The target is a PqqD family protein from Bacillales.

Target sequence: MEATIYKHDINFRVRNIANQKILLGNGEAFQLNETGYLIWESIDGTKDLKTILGIIMDSYESTEEVAKNDLINFINFLLEIKAIKEV

Starting nanobody: QVQLQESGGGLVQPGGSLRLSCAASGDISSLNRMGWYRQSPGKQRELVATILNGSIALHVYSVKGRFTISRENAKNAWYLQMNSLKPEDTGVYYCHARDSSGRDSWGQGTQVTVSS

Modelled complex:
């Protein structure tokens, strides 16, 4: 988990539309809240999941277990829709 | 494991609307995901809409321009409002949930047929 590094798939990008962050790709669109956007922007082909978890915890008051659950839920979703891939 | 039951499917003319309902057997407020998939003849099951429910801050919705997902925690239910329906929307629609343990639950499916 923590050692895995992901990068964005070239067919996905985030755009600001009507003051909202929208993840677009493969004919799909997803509104991201601030945490979702932070995770997306942290996935850059160089940071492992442990590093990204640290970024989340620096931005929010939470336990490691709670922050990890949100991160894993979102990462698995992004993999399922093919928005990210392993480096 | 939560049990799910769809309703609201049927036959509708192109351009029409349907509202699908998913009734859950228990409290939905702690589910990690609540969503809808569909399967057209000869195709794989595909995601239509989902709500990702995070413990502290994660909240992601699909935004398909003709379809809107919503939920009512008090009724242990979530919904798919489908507008401007087209023949290619024809298929079996399944509600889906993932609990906090990562366990998936599926309904039996409801048929949506868009035809004149």
């Amino acid at each position: 988990m923590e050692a895995t590094i992901y990068k964005h798939d070239i067919n996905f990008r985030v755009r600001n539309i009507a003051n909202q962050k929208i993840l677009l790709g493969n004919g799909e669109a997803f509104q991201l809240n601030e945490t979702g956007y932070l995770i997306w922007e942290s996935i850059d082909g160089t940071k492992d999941l442990k590093t990204i978890l640290g970024i989340i915890m620096d931005s929010y008051e939470s336990t490691e277990e709670v922050a990890k659950n949100d991160l894993i839920n979102f990462i698995n979703f992004l993999l399922e829709i093919k928005a990210i891939k392993e480096v | 494991q939560v049990q799910l039951q769809e309703s609201g499917g049927g036959l509708v003319q192109p351009g029409g609307s349907l509202r699908l309902s998913c009734a859950a057997s228990g409290d939905i407020s702690s589910l990690n995901r609540m969503g809808w998939y569909r399967q057209s003849p000869g195709k794989q099951r595909e995601l239509v809409a989902t709500i990702l429910n995070g413990s502290i801050a994660l909240h992601v919705y699909s935004v398909k321009g003709r379809f809107t997902i919503s939920r009512e925690n008090a009724k242990n239910a979530w919904y798919l409002q489908m507008n401007s329906l087209k023949p290619e929307d024809t298929g079996v629609y399944y509600c889906h949930a993932r609990d906090s343990s990562g366990r998936d639950s599926w309904g039996q499916g409801t048929q949506v047929t868009v035809s004149s």

Every structure and binding effect here is a computed prediction; none comes from a measurement.

We begin with S55T in the binder's CDR2, numbering sequentially along each chain. The serine's backbone hydrogen-bonds to target D70. The prediction flags this edit as possibly doing nothing for affinity, so we keep the starting nanobody as the working design. Threonine adds hydrogen bonds to target N33 and D70, but the pose shifts and other contacts come and go, perhaps cancelling the gain.

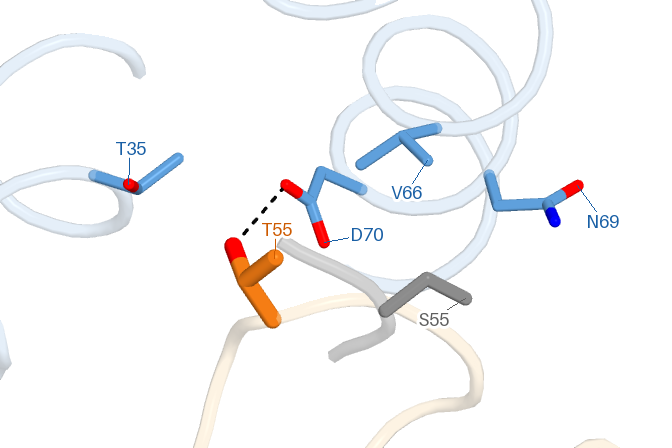
S55T beside target T35, V66, N69 and D70, with the old side chain gray, the new one orange and target residues blue. Dashes in these pictures mark polar contacts in a single prediction; the discussion ignores those that don't recur across predictions.

The next mutant combines R33Y, G54R and S55P. In CDR1, R33 hydrogen-bonds to target N73, rests against F77 and forms a salt bridge with E80; G54 only grazes target D70, to which S55 bonds. These edits are predicted to weaken binding greatly, and we drop them. No reliable pose emerges, possibly because the salt bridge is gone or proline constrains the loop.

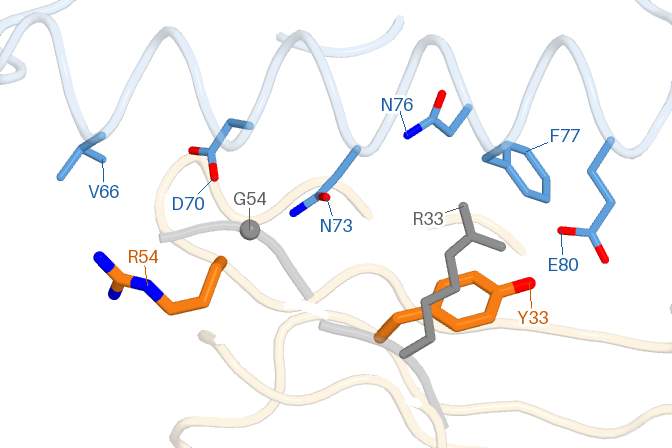
R33Y and G54R with target D70, N73, F77 and E80.

Now take R33F with G54Q, replacing the same arginine and glycine. The change hurts predicted binding badly. The binder cannot be placed with confidence, but phenylalanine has no way to reproduce arginine's polar contacts, a plausible cause.

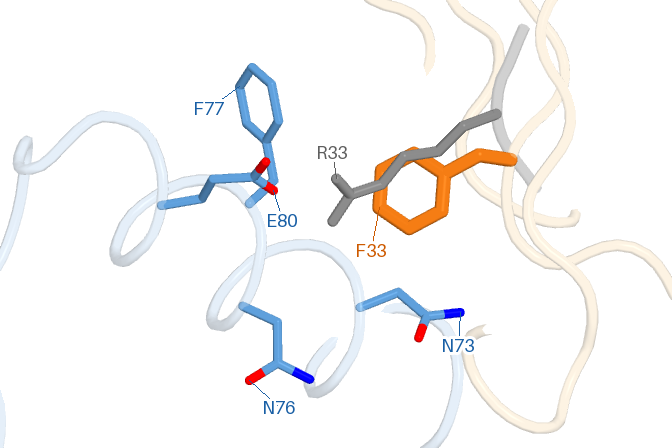
R33F with target N73, F77 and E80.

What about G54I alone, where glycine brushes target D70? It probably makes no difference to computed binding, so glycine stays. Isoleucine hardly reaches D70 either, suggesting that its extra bulk finds little use.

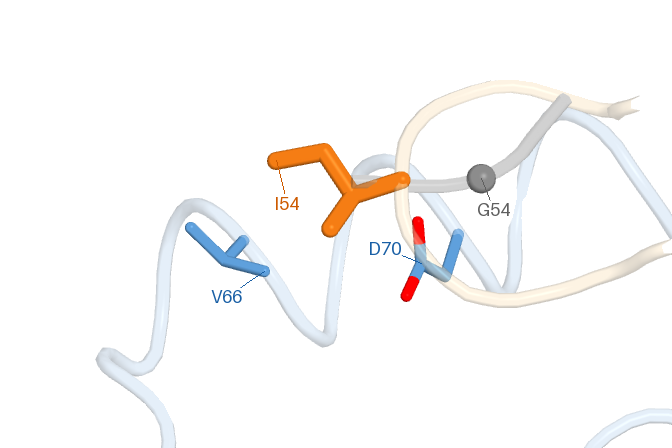
G54I beside target V66 and D70.

Next come S55K, L58F and S100M. S55 bonds to target D70, L58 lies against target D70 and F74, and S100, in CDR3, skims target N69. Carrying these edits, the binder is expected to bind far worse than the working design. Its pose is uncertain; phenylalanine may crowd the leucine's site, though we cannot separate the edits.

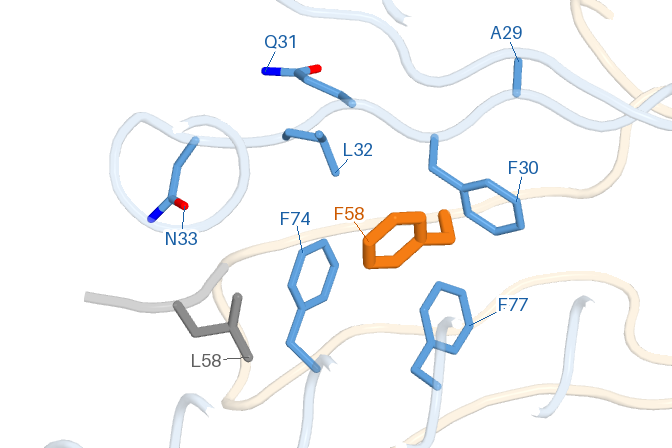
L58F laid onto the earlier design's pose, with target F30, L32, F74 and F77.

L52P and I56P both fall in CDR2. L52 contacts target F74 and F77, while I56 contacts target V66, A67 and D70, with a backbone hydrogen bond to the last. The flag here is a possible large loss of predicted affinity. No dependable pose results. Proline restricts the backbone and lacks an amide hydrogen, so it may distort this segment.

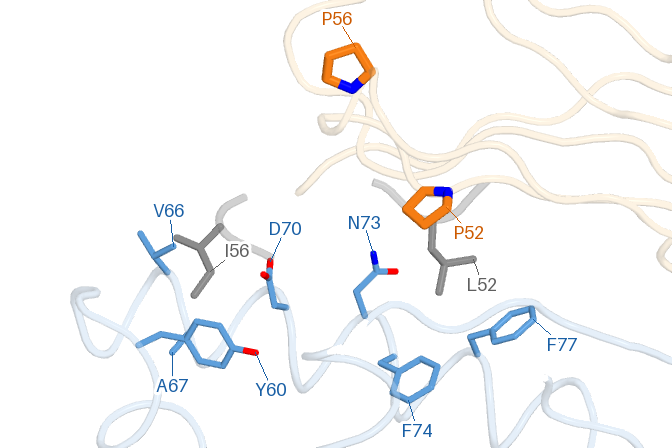
L52P and I56P laid onto the earlier design's pose, with target V66, D70, F74 and F77.

R33H and S55A replace the arginine paired with target E80 and the serine bonded to target D70. Together they sharply weaken modelled binding. We have no trustworthy contacts to read, but histidine, short and mostly neutral, seems a poor partner for that glutamate.

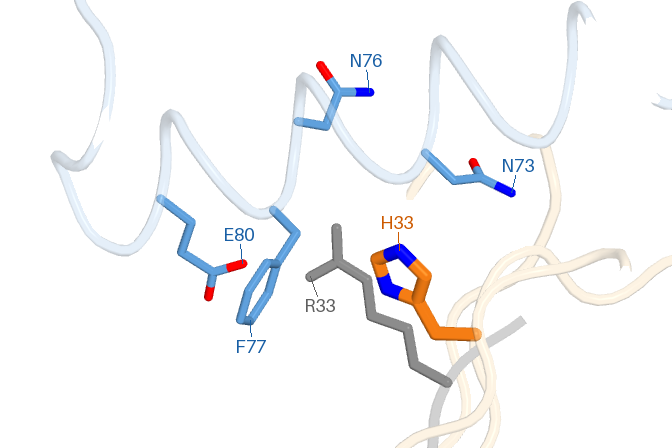
R33H with target N73, F77 and E80.

Still on the starting sequence, consider G54S and A57I. G54 scarcely meets target D70, and A57 makes a backbone hydrogen bond to target N33. The change greatly helps predicted binding, and this mutant becomes the working design.

The backbone of S54 now bonds to target D70, while I57 leans on target N33 and adds a backbone-to-backbone bond with it. The pose shifts: binder N53 engages target V66, N69 and D70, while binder N32, T50 and I56 give up some contacts. A better-seated CDR2 is the likely reason, though neither edit can claim it alone.

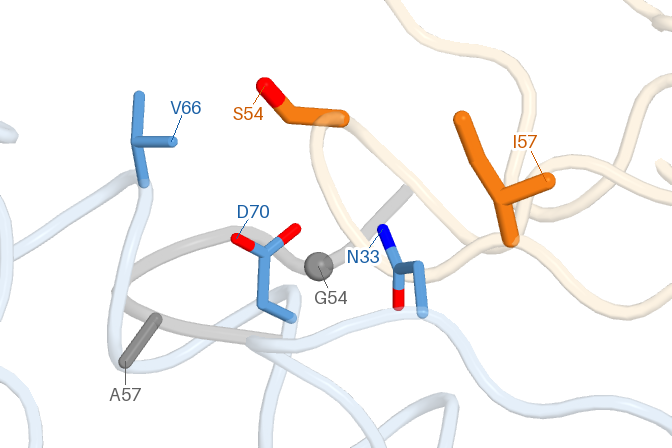
A57I and G54S with target N33, V66 and D70, the old binder laid onto the new pose.

S54E replaces that new serine, whose backbone bonds to target D70. By the prediction, it probably improves binding, and we carry it forward. Glutamate keeps the backbone bond and reaches target V66. That added packing may explain the gain, despite an acidic neighbour in target D70.

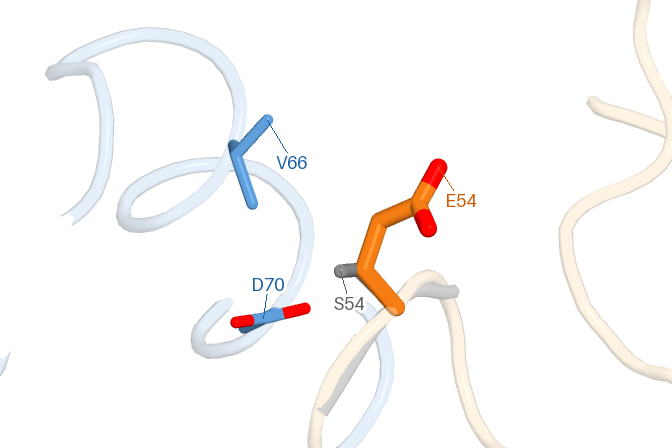
S54E beside target V66 and D70.

Now we try L52A, E54H and H59N. L52 sits against target N73, F74 and F77, E54 contacts target V66 and D70, and H59 pairs its backbone with that of target Q31. With these edits, the binder is predicted to bind much worse than the working design. No convincing pose appears; trimming the leucine could leave a gap over the target's aromatic rings.

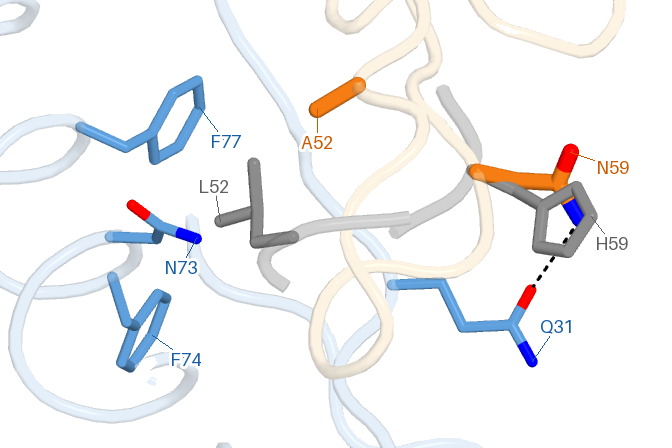
H59N and L52A with target Q31, N73, F74 and F77.

N32H, H59W and R98H span all three CDRs. N32 hydrogen-bonds to target N73, H59 pairs with target Q31, and R98 forms a salt bridge with target E80. We flag a possible steep fall in computed affinity. The pose is unresolved, and losing R98's charge is one candidate explanation.

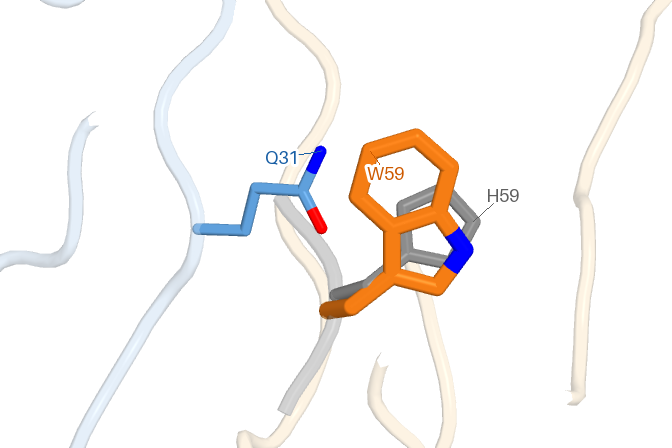
H59W beside target Q31.

Next are N53R, S55Y and I57Q. N53 hydrogen-bonds to target V66 and D70, S55 bonds to target N33 and D70 and touches T35, and I57 holds target N33. The edits strongly weaken predicted binding. R53 retains only packing against target N73, and Q57 hardly meets the target, although Y55 keeps its backbone bonds and reaches target V66. The bonds lost at binder positions 53 and 57 may together be responsible.

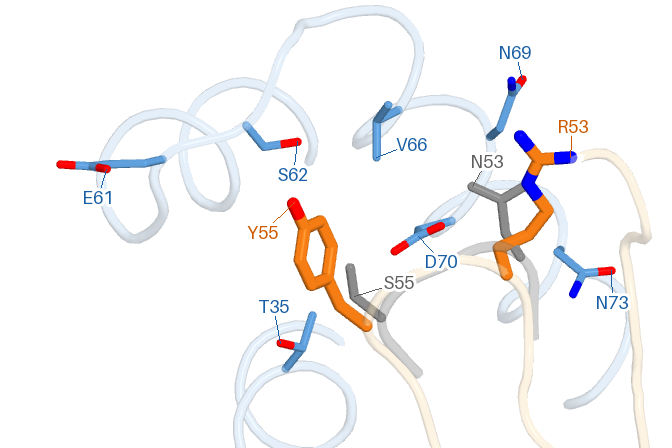
S55Y and N53R with target T35, V66, N69, D70 and N73.

N53G, S55R and I56V replace the same asparagine and serine, plus an isoleucine now touching target T35, G36, D70 and F74. This change helps modelled binding, and all three edits enter the working design.

R55 keeps the backbone bonds and lies along target T35, Y60 and D70. V56 retains most of the isoleucine's contacts, while G53 makes almost none, so the asparagine's bonds appear dispensable here. Arginine's reach and positive charge may suit this acidic patch, but no mutant isolates it.

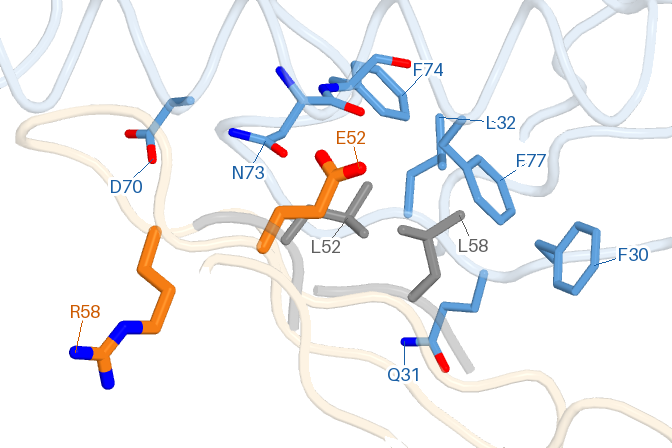
L58R and L52E laid onto the earlier design's pose, with target F30, L32, F74 and F77.



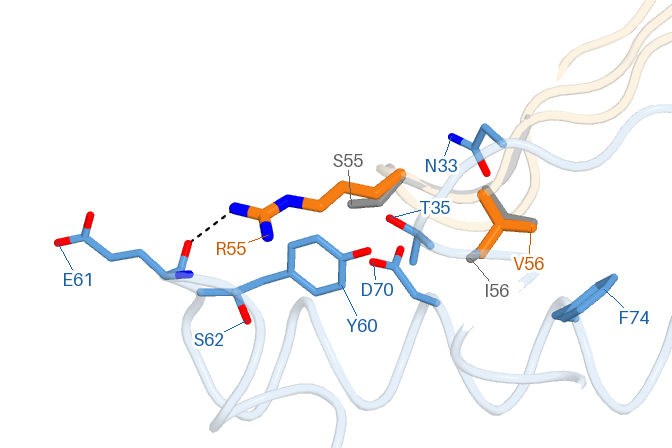
S55R and I56V with target N33, T35, Y60, D70 and F74.

Consider L52I, E54Y and L58K. Both leucines contact target F74 and F77, L58 also meets target F30 and L32, and E54 touches target V66. Carrying these edits, the binder is expected to bind far worse than the working design. No pose is convincing; placing lysine's charge among hydrophobic residues is a likely cost.

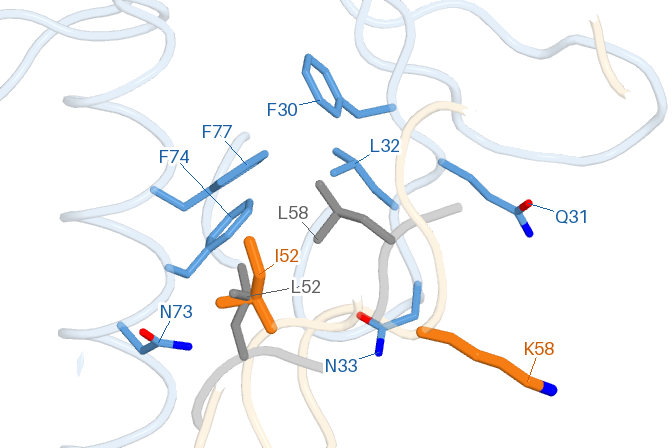
L52I and L58K with target F30, L32, F74 and F77.

H59L replaces the histidine whose backbone pairs with target Q31. It is flagged as possibly neutral for predicted affinity, so histidine stays. Leucine keeps the same bond, which presumably depends little on which of these side chains is present.

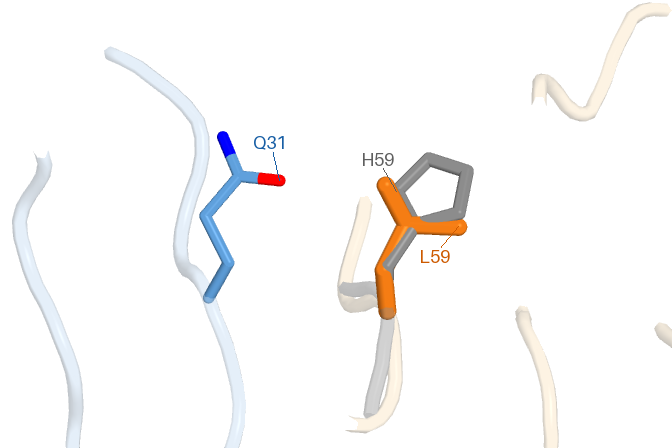
H59L beside target Q31.

Now take R33K, L52Y and G53S. R33 contacts target F77 and E80, L52 covers target N73, F74 and F77, and G53 skims the same target helix. These edits are predicted to weaken binding severely. With no reliable pose the cause is unclear: lysine keeps the charge but changes its geometry, and tyrosine may be too large.

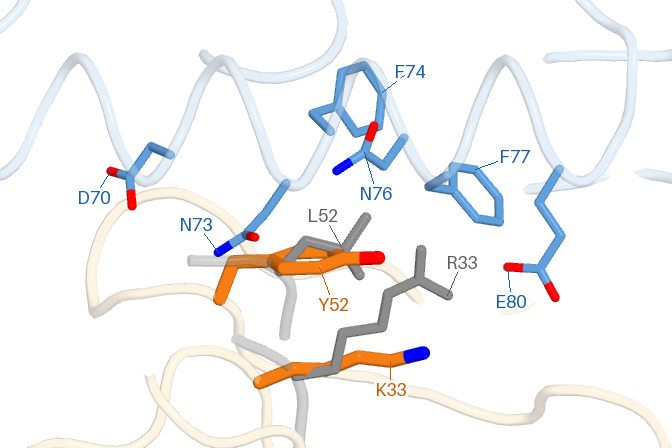
L52Y and R33K with target N73, F74, F77 and E80.

One mutant belongs earlier in this story, just before N53G, S55R and I56V. It combines R33L, L52E and L58R, replacing the arginine paired with target E80 and both leucines against target F74 and F77. It probably impairs predicted binding severely and is dropped. No dependable pose appears, plausibly because it removes a salt bridge and puts charges against a hydrophobic surface.

The best design overall carries N53G, G54E, S55R, I56V and A57I, and is predicted to bind far better than the start, with a confidently modelled interface.

Final sequence: QVQLQESGGGLVQPGGSLRLSCAASGDISSLNRMGWYRQSPGKQRELVATILGERVILHVYSVKGRFTISRENAKNAWYLQMNSLKPEDTGVYYCHARDSSGRDSWGQGTQVTVSS

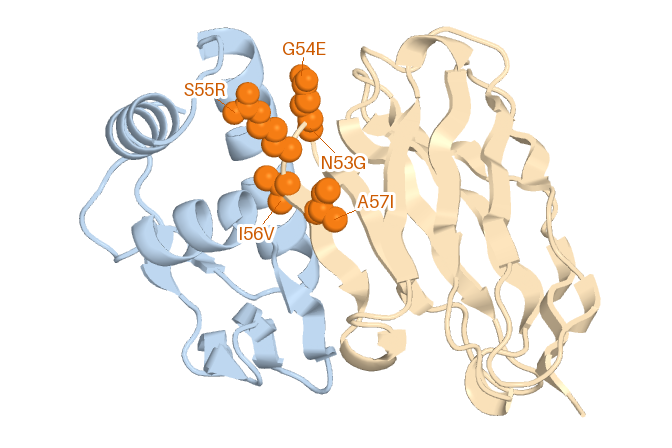
The whole final complex, with the target pale blue, the binder pale orange and side chains that differ from the start as orange spheres.

So what does this target want? The predictions favor hydrophobic cover for target F30, L32, F74 and F77, supplied by binder L47, L52, L58 and V60, and arginines at binder positions 33 and 98 facing target E80. They favor backbone pairing from binder I57, H59 and Y61 to target N33, Q31 and A29, with leucine also tolerated at 59.

The room for improvement lies in CDR2: glutamate at 54 against target V66 and, as parts of combined edits, glycine at 53, arginine at 55, valine at 56 and isoleucine at 57. The predictions argue against prolines in CDR2, charges against the hydrophobic patch, and replacing binder R33, L52, L58 or R98, although each of those warnings comes from mutants carrying several edits.